# Side-chain replacements in a minibinder against a predicted DNA-binding protein

The target is annotated as a predicted DNA-binding protein.

Target sequence, possibly a single domain: MNIEEIRDFCLSLQGTTESFPFDETTLVFKVMGKMYCLMNLEGEPGVSLKNTPDKVLEMREQYDCVIEAYHMNKVHWNTVMIDHPLPDAKLREWITDSYELVVSGLTRKLREELKNIKI

Starting minibinder sequence: QILDVSEATLERYSRKYWKFMHKISSEAIQELNKVGAAMLEKYAKGEEKVELTPIQRRLVKELAKELGLSEDNAIRFLGNFYYMTSGDIYNPNQ

Computed backbone of the complex, before any changes:
């Protein structure tokens, strides 16, 4: 998947917003104010995603395109190098996993608010 | 919110922190992440003191200078940053 396809997929997930909170080249996707995906627009091509600590380690061992996060904590974040071979379906799965993990950590009030966001 | 300021102010501190992270090692970034996690845990319990290792104390002092904050407020910022980026993933009932 390329940068535009990844952006379009993230924005298709309900309640997703995009912004540049850290610099002008790191595009960040949030749901209810919580980050689930960061994408480098310049330099090293990569997408940083959340998972559980055990899954983060498993993904790094199993996939050559998965490396440690730089800015984000390495316990919960991986970086997926998008200039390496990976099936599109697998990247969509990992983006969805990150989104769902963040949503599962929201309060009941925030999860209810998320359901009411107009598409 | 552990550091009680506007969202715009937190974003300004986060931009300075992002730049600061390029000036220090990956290992130093992870030590600061540990401070943020510890601050979030203490805050959830109604506590405000975090015990720091000597390395963490040095890094917090440097960050505080970079952000123009007290050391206590730099620790609170690290707690907010950790919450925004990694907090409460396993605690859906809050």
């Amino acid at each position: 998947m390329n940068i535009e396809e990844i952006r379009d997929f993230c924005l298709s997930l309900q309640g997703t917003t995009e912004s540049f909170p850290f610099d002008e080249t790191t595009l960040v996707f949030k749901v209810m104010g919580k980050m689930y995906c960061l994408m480098n627009l310049e330099g090293e091509p990569g997408v940083s995603l959340k998972n559980t600590p055990d899954k983060v380690l498993e993904m790094r061992e199993q996939y050559d395109c998965v490396i440690e996060a730089y800015h984000m904590n390495k316990v919960h974040w991986n970086t997926v190098m998008i200039d390496h071979p990976l099936p599109d379906a697998k990247l969509r799965e990992w983006i969805t996993d990150s989104y769902e993990l963040v949503v599962s950590g929201l309060t009941r009030k925030l999860r209810e608010e998320l359901k009411n966001i107009k598409i | 919110q552990i550091l009680d300021v506007s969202e715009a102010t937190l974003e300004r501190y986060s931009r300075k922190y992002w730049k600061f992270m390029h000036k220090i090692s990956s290992e130093a970034i992870q030590e600061l992440n540990k401070v943020g996690a510890a601050m979030l845990e203490k805050y959830a319990k109604g506590e405000e003191k975090v015990e720091l290792t000597p390395i963490q104390r040095r890094l917090v002092k440097e960050l505080a200078k970079e952000l123009g904050l007290s050391e206590d407020n730099a620790i609170r910022f690290l707690g907010n940053f950790y919450y925004m980026t990694s907090g409460d993933i396993y605690n859906p009932n809050q």

Every structure described here, and every gain, loss or lack of change in binding, is a computational estimate rather than a measurement.

## 1. I29H, Q30Y, Y82H and T85V

Looking at the binder replacements I29H, Q30Y, Y82H and T85V, the predicted binding verdict is unfavorable. In the starting design, binder I29 rests against target Y70, Q30 hydrogen-bonds to the backbone of target K74, and T85 lies against target M35 and M72. Binder Y82 only grazes the surface. The variant cannot be placed reliably, so its contacts are unknown, and the starting design remains the current lead.

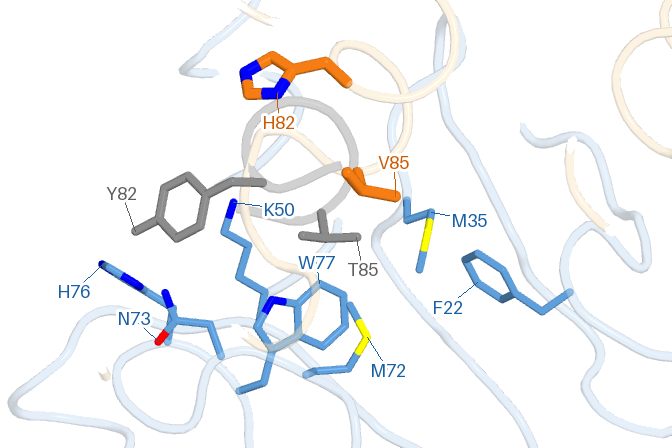
T85V and Y82H, with old side chains in gray, new ones in orange, and target residues including M35, M72 and N73 in blue. Throughout, dashed lines are the polar contacts of just the one model drawn; some don't hold up in repeat predictions, and the text doesn't count them.

## 2. R15Y, N33Q, D88H and I89Y

With R15Y, N33Q, D88H and I89Y in place, the target is predicted to be engaged less well than by the current lead. Binder R15 ordinarily lies along target P21 and F22 and hydrogen-bonds to the F20 backbone, an arrangement a rigid tyrosine may not reproduce. Binder N33 and I89 also touch the target, however, and no dependable pose emerges to locate the fault.

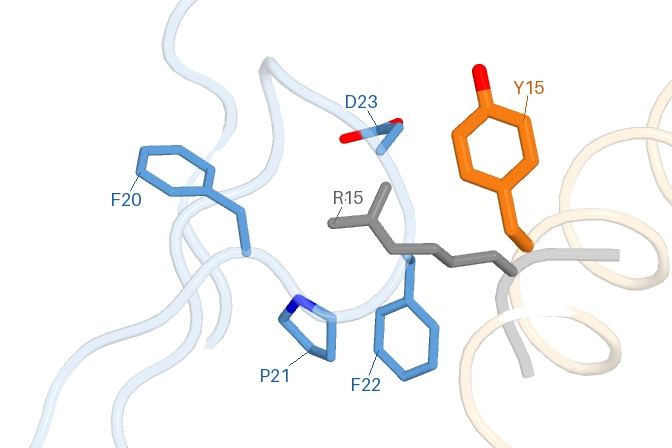
R15Y beside target F20, P21, F22 and D23.

## 3. I24V, S86M and Y90R

In terms of predicted binding, I24V, S86M and Y90R leave the binder on par with the current lead. Binder residue 86 trades its hydrogen bond with target N73 for one from its backbone to target K50, perhaps an even exchange. The other two positions have little or no contact before or after. These replacements are not kept.

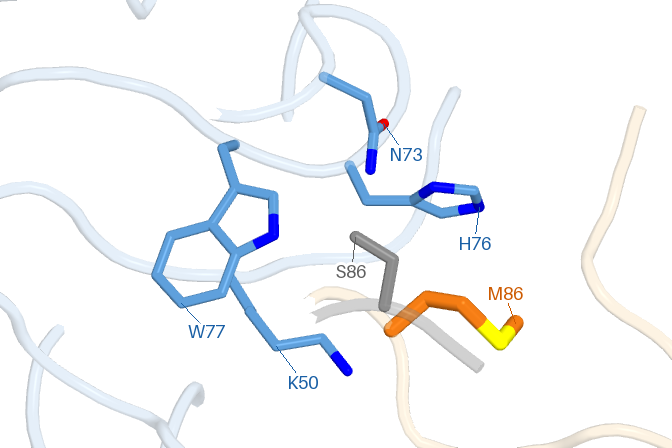
S86M among target K50, N73, H76 and W77.

## 4. E11Q, N33I, F81D and Y90W

As a result of E11Q, N33I, F81D and Y90W, much predicted affinity is lost. Binder F81 normally meets target F22, and aspartate would put a charge against that nonpolar ring. This is a plausible cause, but the binder residues touching target P21 and N73 change too, and the variant has no trustworthy pose.

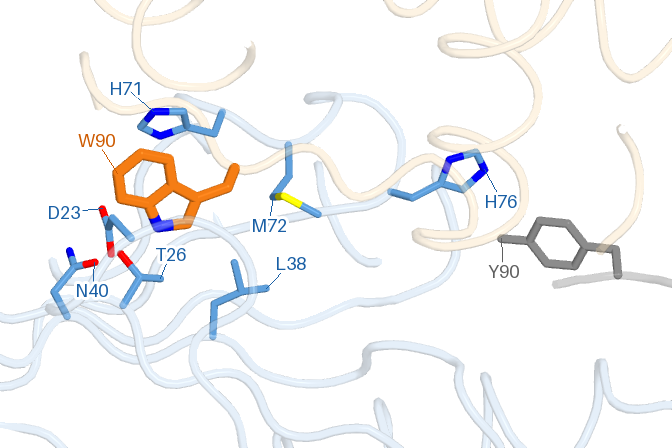
Y90W, with the variant laid onto the earlier pose and target residues including H71, M72 and H76.

## 5. D4N, S14M, H22N and Y83V

The variant carrying D4N, S14M, H22N and Y83V is built from the current lead, and it is predicted to be the stronger binder. Binder M14 keeps serine's contact with target F22 and presumably offers the ring more nonpolar surface. Binder N22 preserves the hydrogen bond to target H71, V83 gives up the tyrosine's bond to target K34, and residue 4 stays off the interface.

Elsewhere, binder I24 and S26 gain contacts with target Y70, while binder M84 and T85 lose some packing. No single replacement can take the credit, and all four pass into the current lead.

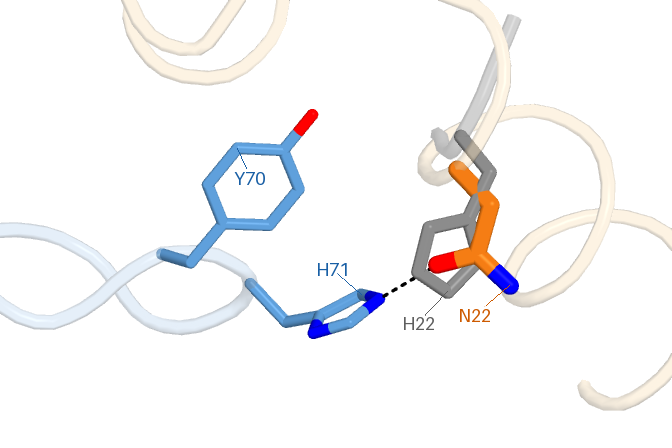
H22N beside target Y70 and H71.

## 6. Y17F, N22H, S86D and P92K

For Y17F, N22H, S86D and P92K, the computed verdict on binding is unfavorable. The binder adopts a different pose, in which D86 forms a salt bridge with target K50 instead of serine's hydrogen bonds to K50 and N73. The restored binder H22 fails to hold target H71, and F17 and K92 make little or no contact. A new charge pair evidently does not guarantee a better interface.

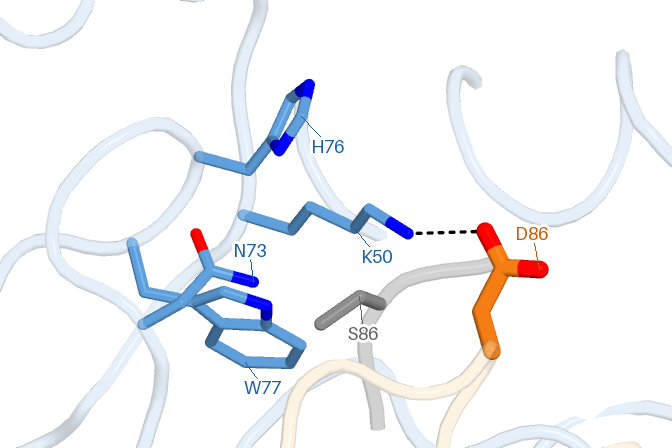
S86D with target K50, N73, H76 and W77.

## 7. M21V, S86K and G87S

With M21V, S86K and G87S in place, modelled engagement of the target is poorer than in the current lead. Binder V21 still touches target H71 but loses its backbone hydrogen bond to target Y70, and binder S26 releases target K74. Binder K86 and S87 both reach target H76, although placing a lysine near target K50 may carry an electrostatic cost.

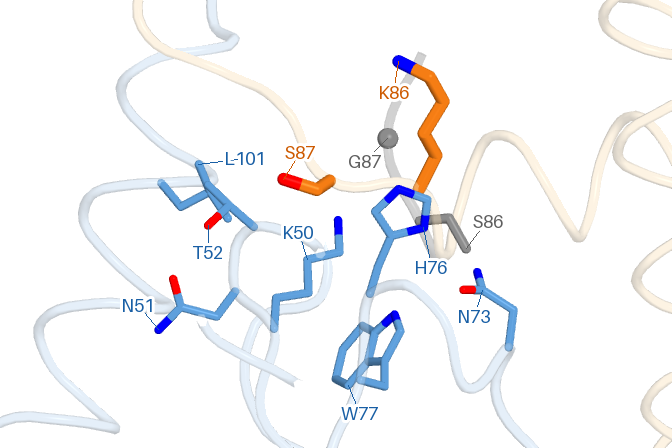
S86K and G87S near target K50, N73 and H76.

## 8. M21F, F81D, Y82F and G87E

In terms of binding, M21F, F81D, Y82F and G87E are expected to make the binder far inferior to the current lead. No reliable pose is found. The replaced residues ordinarily contact target Y70, H71, F22 and N73, so several sites may suffer. Rounds 4 and 8 share F81D and a large predicted loss, which suggests, without isolating the effect, that target F22 needs a nonpolar partner here.

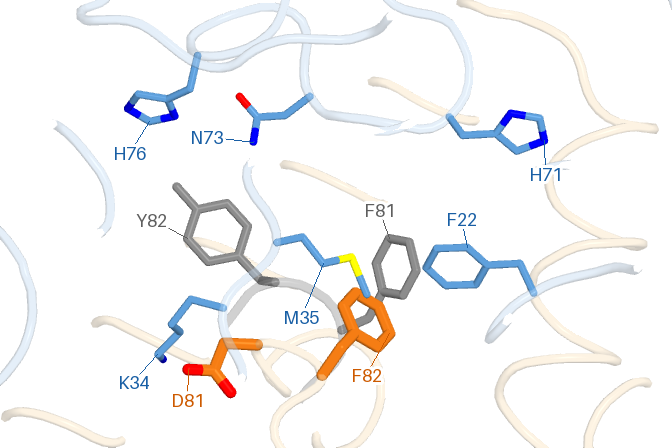
F81D and Y82F, with the variant laid onto the earlier pose, near target F22, M35 and N73.

## 9. E11D, N22T and N33Q

Following E11D, N22T and N33Q, computed affinity falls below that of the current lead. The pose shifts, and binder T22 merely brushes target Y70 and H71, whereas asparagine hydrogen-bonds to H71. Threonine's hydroxyl may lack the necessary reach. Binder D11 and Q33 keep their predecessors' contacts, making position 22 the likeliest, though unproven, cause.

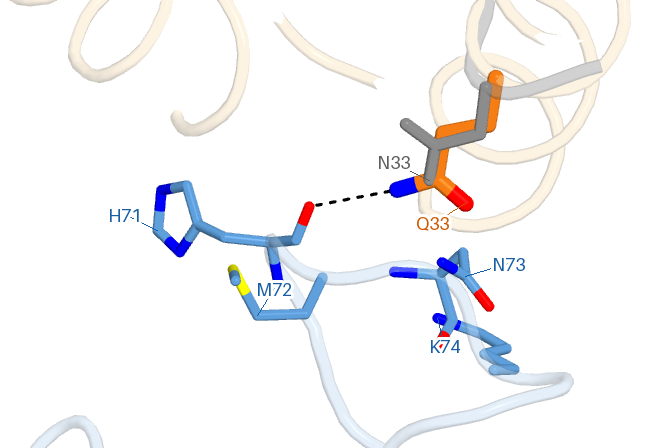
N33Q beside target H71, M72, N73 and K74.

## 10. R12K

The R12K variant, built from the current lead, is predicted to bind neither more strongly nor more weakly. Neither side chain makes lasting contact with the target, and the positive charge is conserved. Binder W18 gains a contact with target L38 while binder S86 loses its bond to target N73. The replacement is not retained.

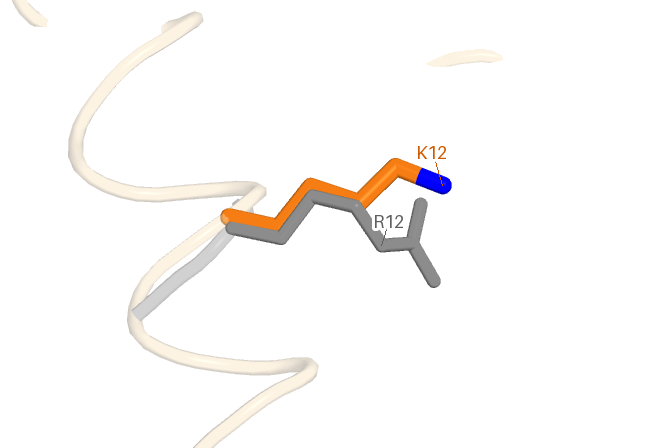
R12K, with no target residue close enough to draw.

## 11. N33H

Looking at N33H alone, the predicted verdict is favorable. Binder N33 simply leans on target N73, whereas histidine hydrogen-bonds to the backbone of target H71 and N73 and lies against M72 and N73. The imidazole ring, with two nitrogens and a flat face, seems suited to bonding and packing at once along this loop. Binder D88 also gains a salt bridge with target K50, and N33H joins the current lead.

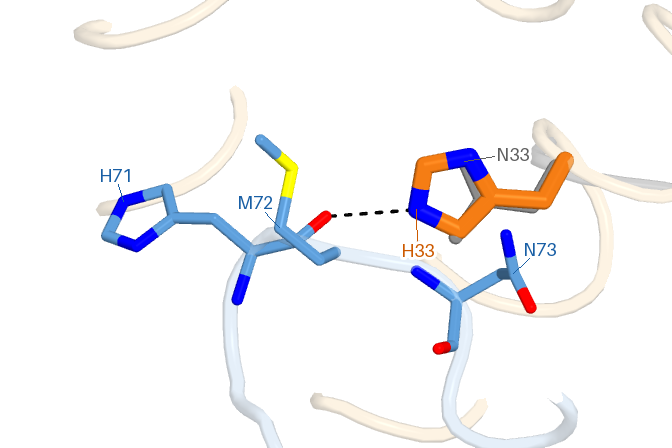
N33H beside target H71, M72 and N73.

## 12. E11M, S26Y, S86H and I89L

With E11M, S26Y, S86H and I89L in place, the target is predicted to be held far less well than by the current lead. Binder Y26 reaches target E68, Y70 and K74, H86 bonds to target H76, and M11 meets target P21. However, binder L89 lacks isoleucine's contact with target L101, and binder M21 and H33 lose hydrogen bonds to target Y70 and N73, respectively. The larger side chains may gain contacts at the expense of more valuable ones.

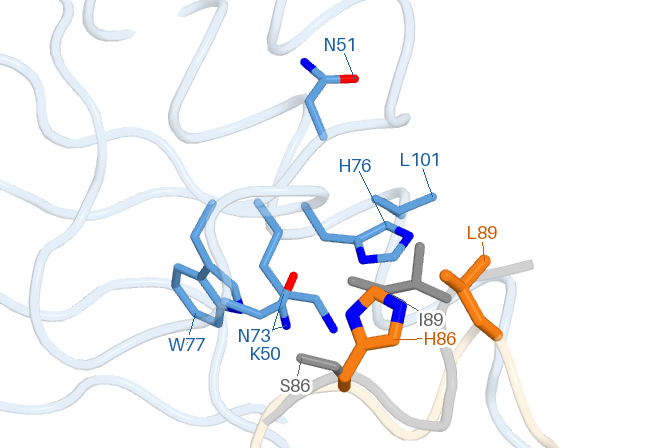
S86H and I89L near target N73, H76 and L101.

## 13. S86D

In terms of predicted binding, S86D alone makes the binder inferior to the current lead. As in round 6, the pose is different, and serine's hydrogen bond to target N73 gives way to a salt bridge with target K50. In this background, the carboxylate may draw the binder into a less favorable arrangement.

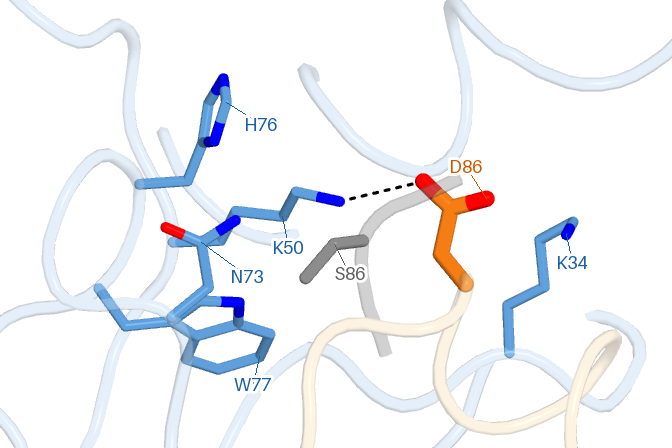
S86D with target K34, K50, N73, H76 and W77.

## 14. E66S, S86D and P92L

As a result of E66S, S86D and P92L, predicted affinity is gained. Binder D86 now hydrogen-bonds to target H76 and W77, leaving target K50 paired with binder D88. Binder L92 rests on target L101, which proline does not engage, and S66 has no stable target contact.

Since S86D alone is unfavorable, the gain depends on at least one companion. Replacing proline may regularize the fourth helix and add a nonpolar anchor that positions the aspartate differently. All three replacements enter the current lead.

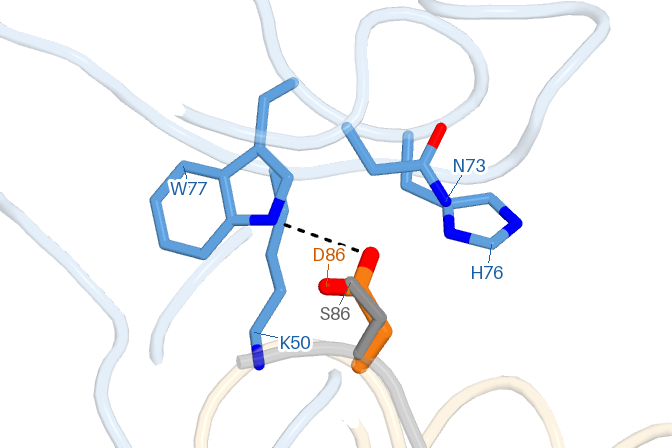
S86D among target K50, N73, H76 and W77.

## 15. H33N

Built from the current lead, the H33N variant is predicted to be much the weaker binder. Asparagine retains none of histidine's contacts with target H71, M72 and N73. The pose shifts, and even the first helix is affected, as binder W18 loses its hydrogen bond to target D23. This reversal supports round 11 and suggests that H33 helps orient the whole binder.

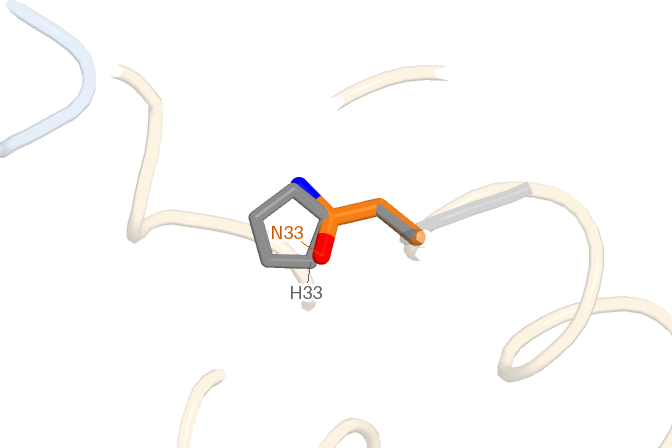
H33N, with the old binder laid onto the new pose and no target residue near enough to draw.

## 16. M21W

For M21W, the computed binding verdict is strongly unfavorable. Binder M21 lies against target H71 and bonds through its backbone to target Y70, but tryptophan sustains neither contact. In the shifted pose, binder M14 and R15 also leave target F22. The rigid indole is probably too bulky for a site that accommodates flexible methionine.

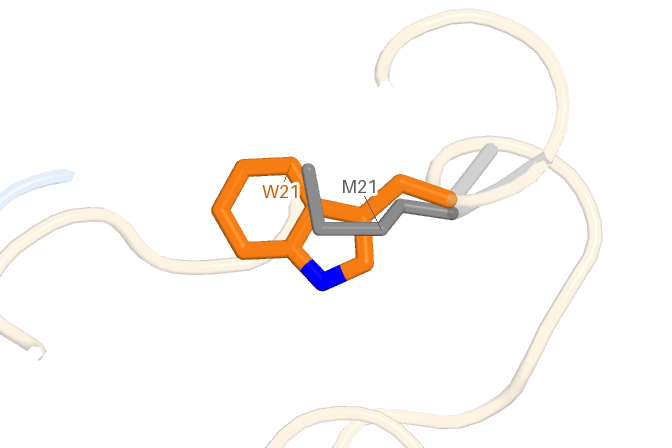
M21W, with the old binder laid onto the new pose and no target residue within drawing range.

## 17. E11Y, M84E, D88I and L92Y

With E11Y, M84E, D88I and L92Y in place, modelled engagement is weaker than in the current lead. Binder E84 loses methionine's backbone hydrogen bond and close packing with target M35, and binder I88 cannot keep the salt bridge to target K50. Both tyrosines preserve existing packing, and Y11 adds a bond to target K30. Adding charge at a nonpolar contact while removing it from a charge pair plausibly outweighs that gain.

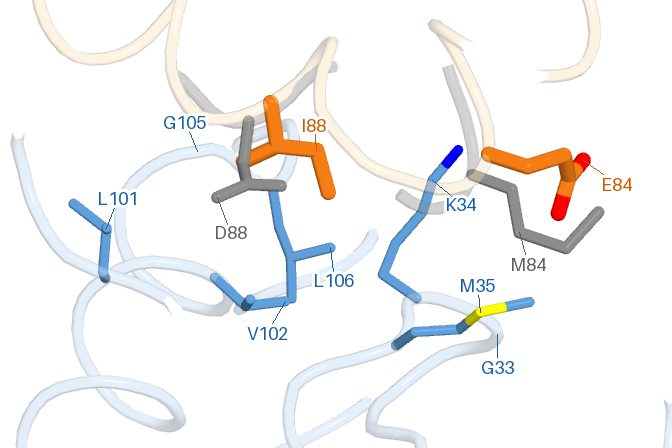
D88I and M84E near target G33, M35, V102 and G105.

## 18. H33Y, A44L, D86Q and I89G

In terms of binding, H33Y, A44L, D86Q and I89G are expected to leave the binder inferior to the current lead. Binder Y33 reproduces histidine's hydrogen bonds and L44 is off the interface, so the loss more likely arises in the fourth helix. There, Q86 gives up the bonds to target H76 and W77, while G89 has no side chain to lay against target H76 and L101 and may loosen the helix.

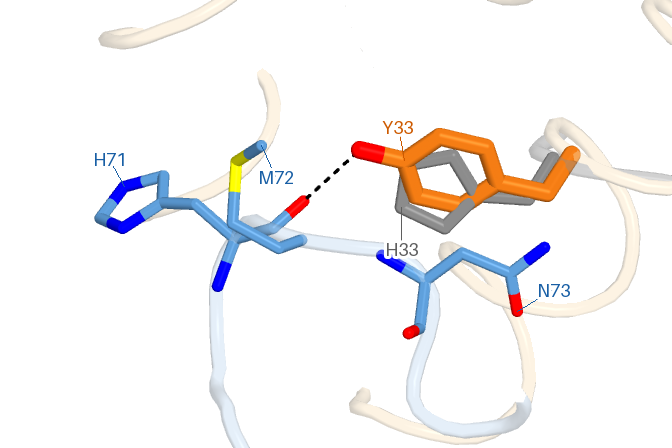
H33Y beside target H71, M72 and N73.

## The resulting design and the target's preferences

The best design comes from round 14 and carries D4N, S14M, H22N, N33H, E66S, Y83V, S86D and P92L. It is predicted to bind far better than the starting design, and its interface is modelled with confidence.

Final sequence: QILNVSEATLERYMRKYWKFMNKISSEAIQELHKVGAAMLEKYAKGEEKVELTPIQRRLVKELAKSLGLSEDNAIRFLGNFYVMTDGDIYNLNQ

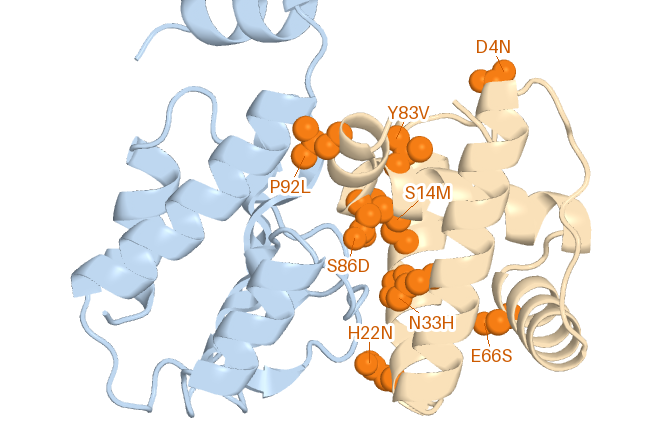
The final complex, with the target in pale blue, the binder in pale orange, and side chains that differ from the start as orange spheres.

The predictions favor a binder that grips the target loop from Y70 to K74. The firmest evidence, from single replacements, supports histidine over asparagine at binder position 33 and methionine over tryptophan at 21. Binder N22, S26 and Q30 add hydrogen bonds along this loop, and I29 adds nonpolar packing.

Around target F22, the models favor nonpolar surface from binder M14, W18, F81 and the long chain of R15, with binder M84 against target M35. In the fourth helix, they favor an acidic residue at 88 for target K50 and hydrophobic residues at 89 and 92 for target L101. These preferences rest on contacts and grouped replacements, so they are less certain. Aspartate at 86 appears in an improved design only alongside E66S and P92L.

The predictions argue against a bulky ring at binder position 21 and, more tentatively, against charge at 81 or 84, glycine at 89, and new contacts that cost existing hydrogen bonds to the target loop.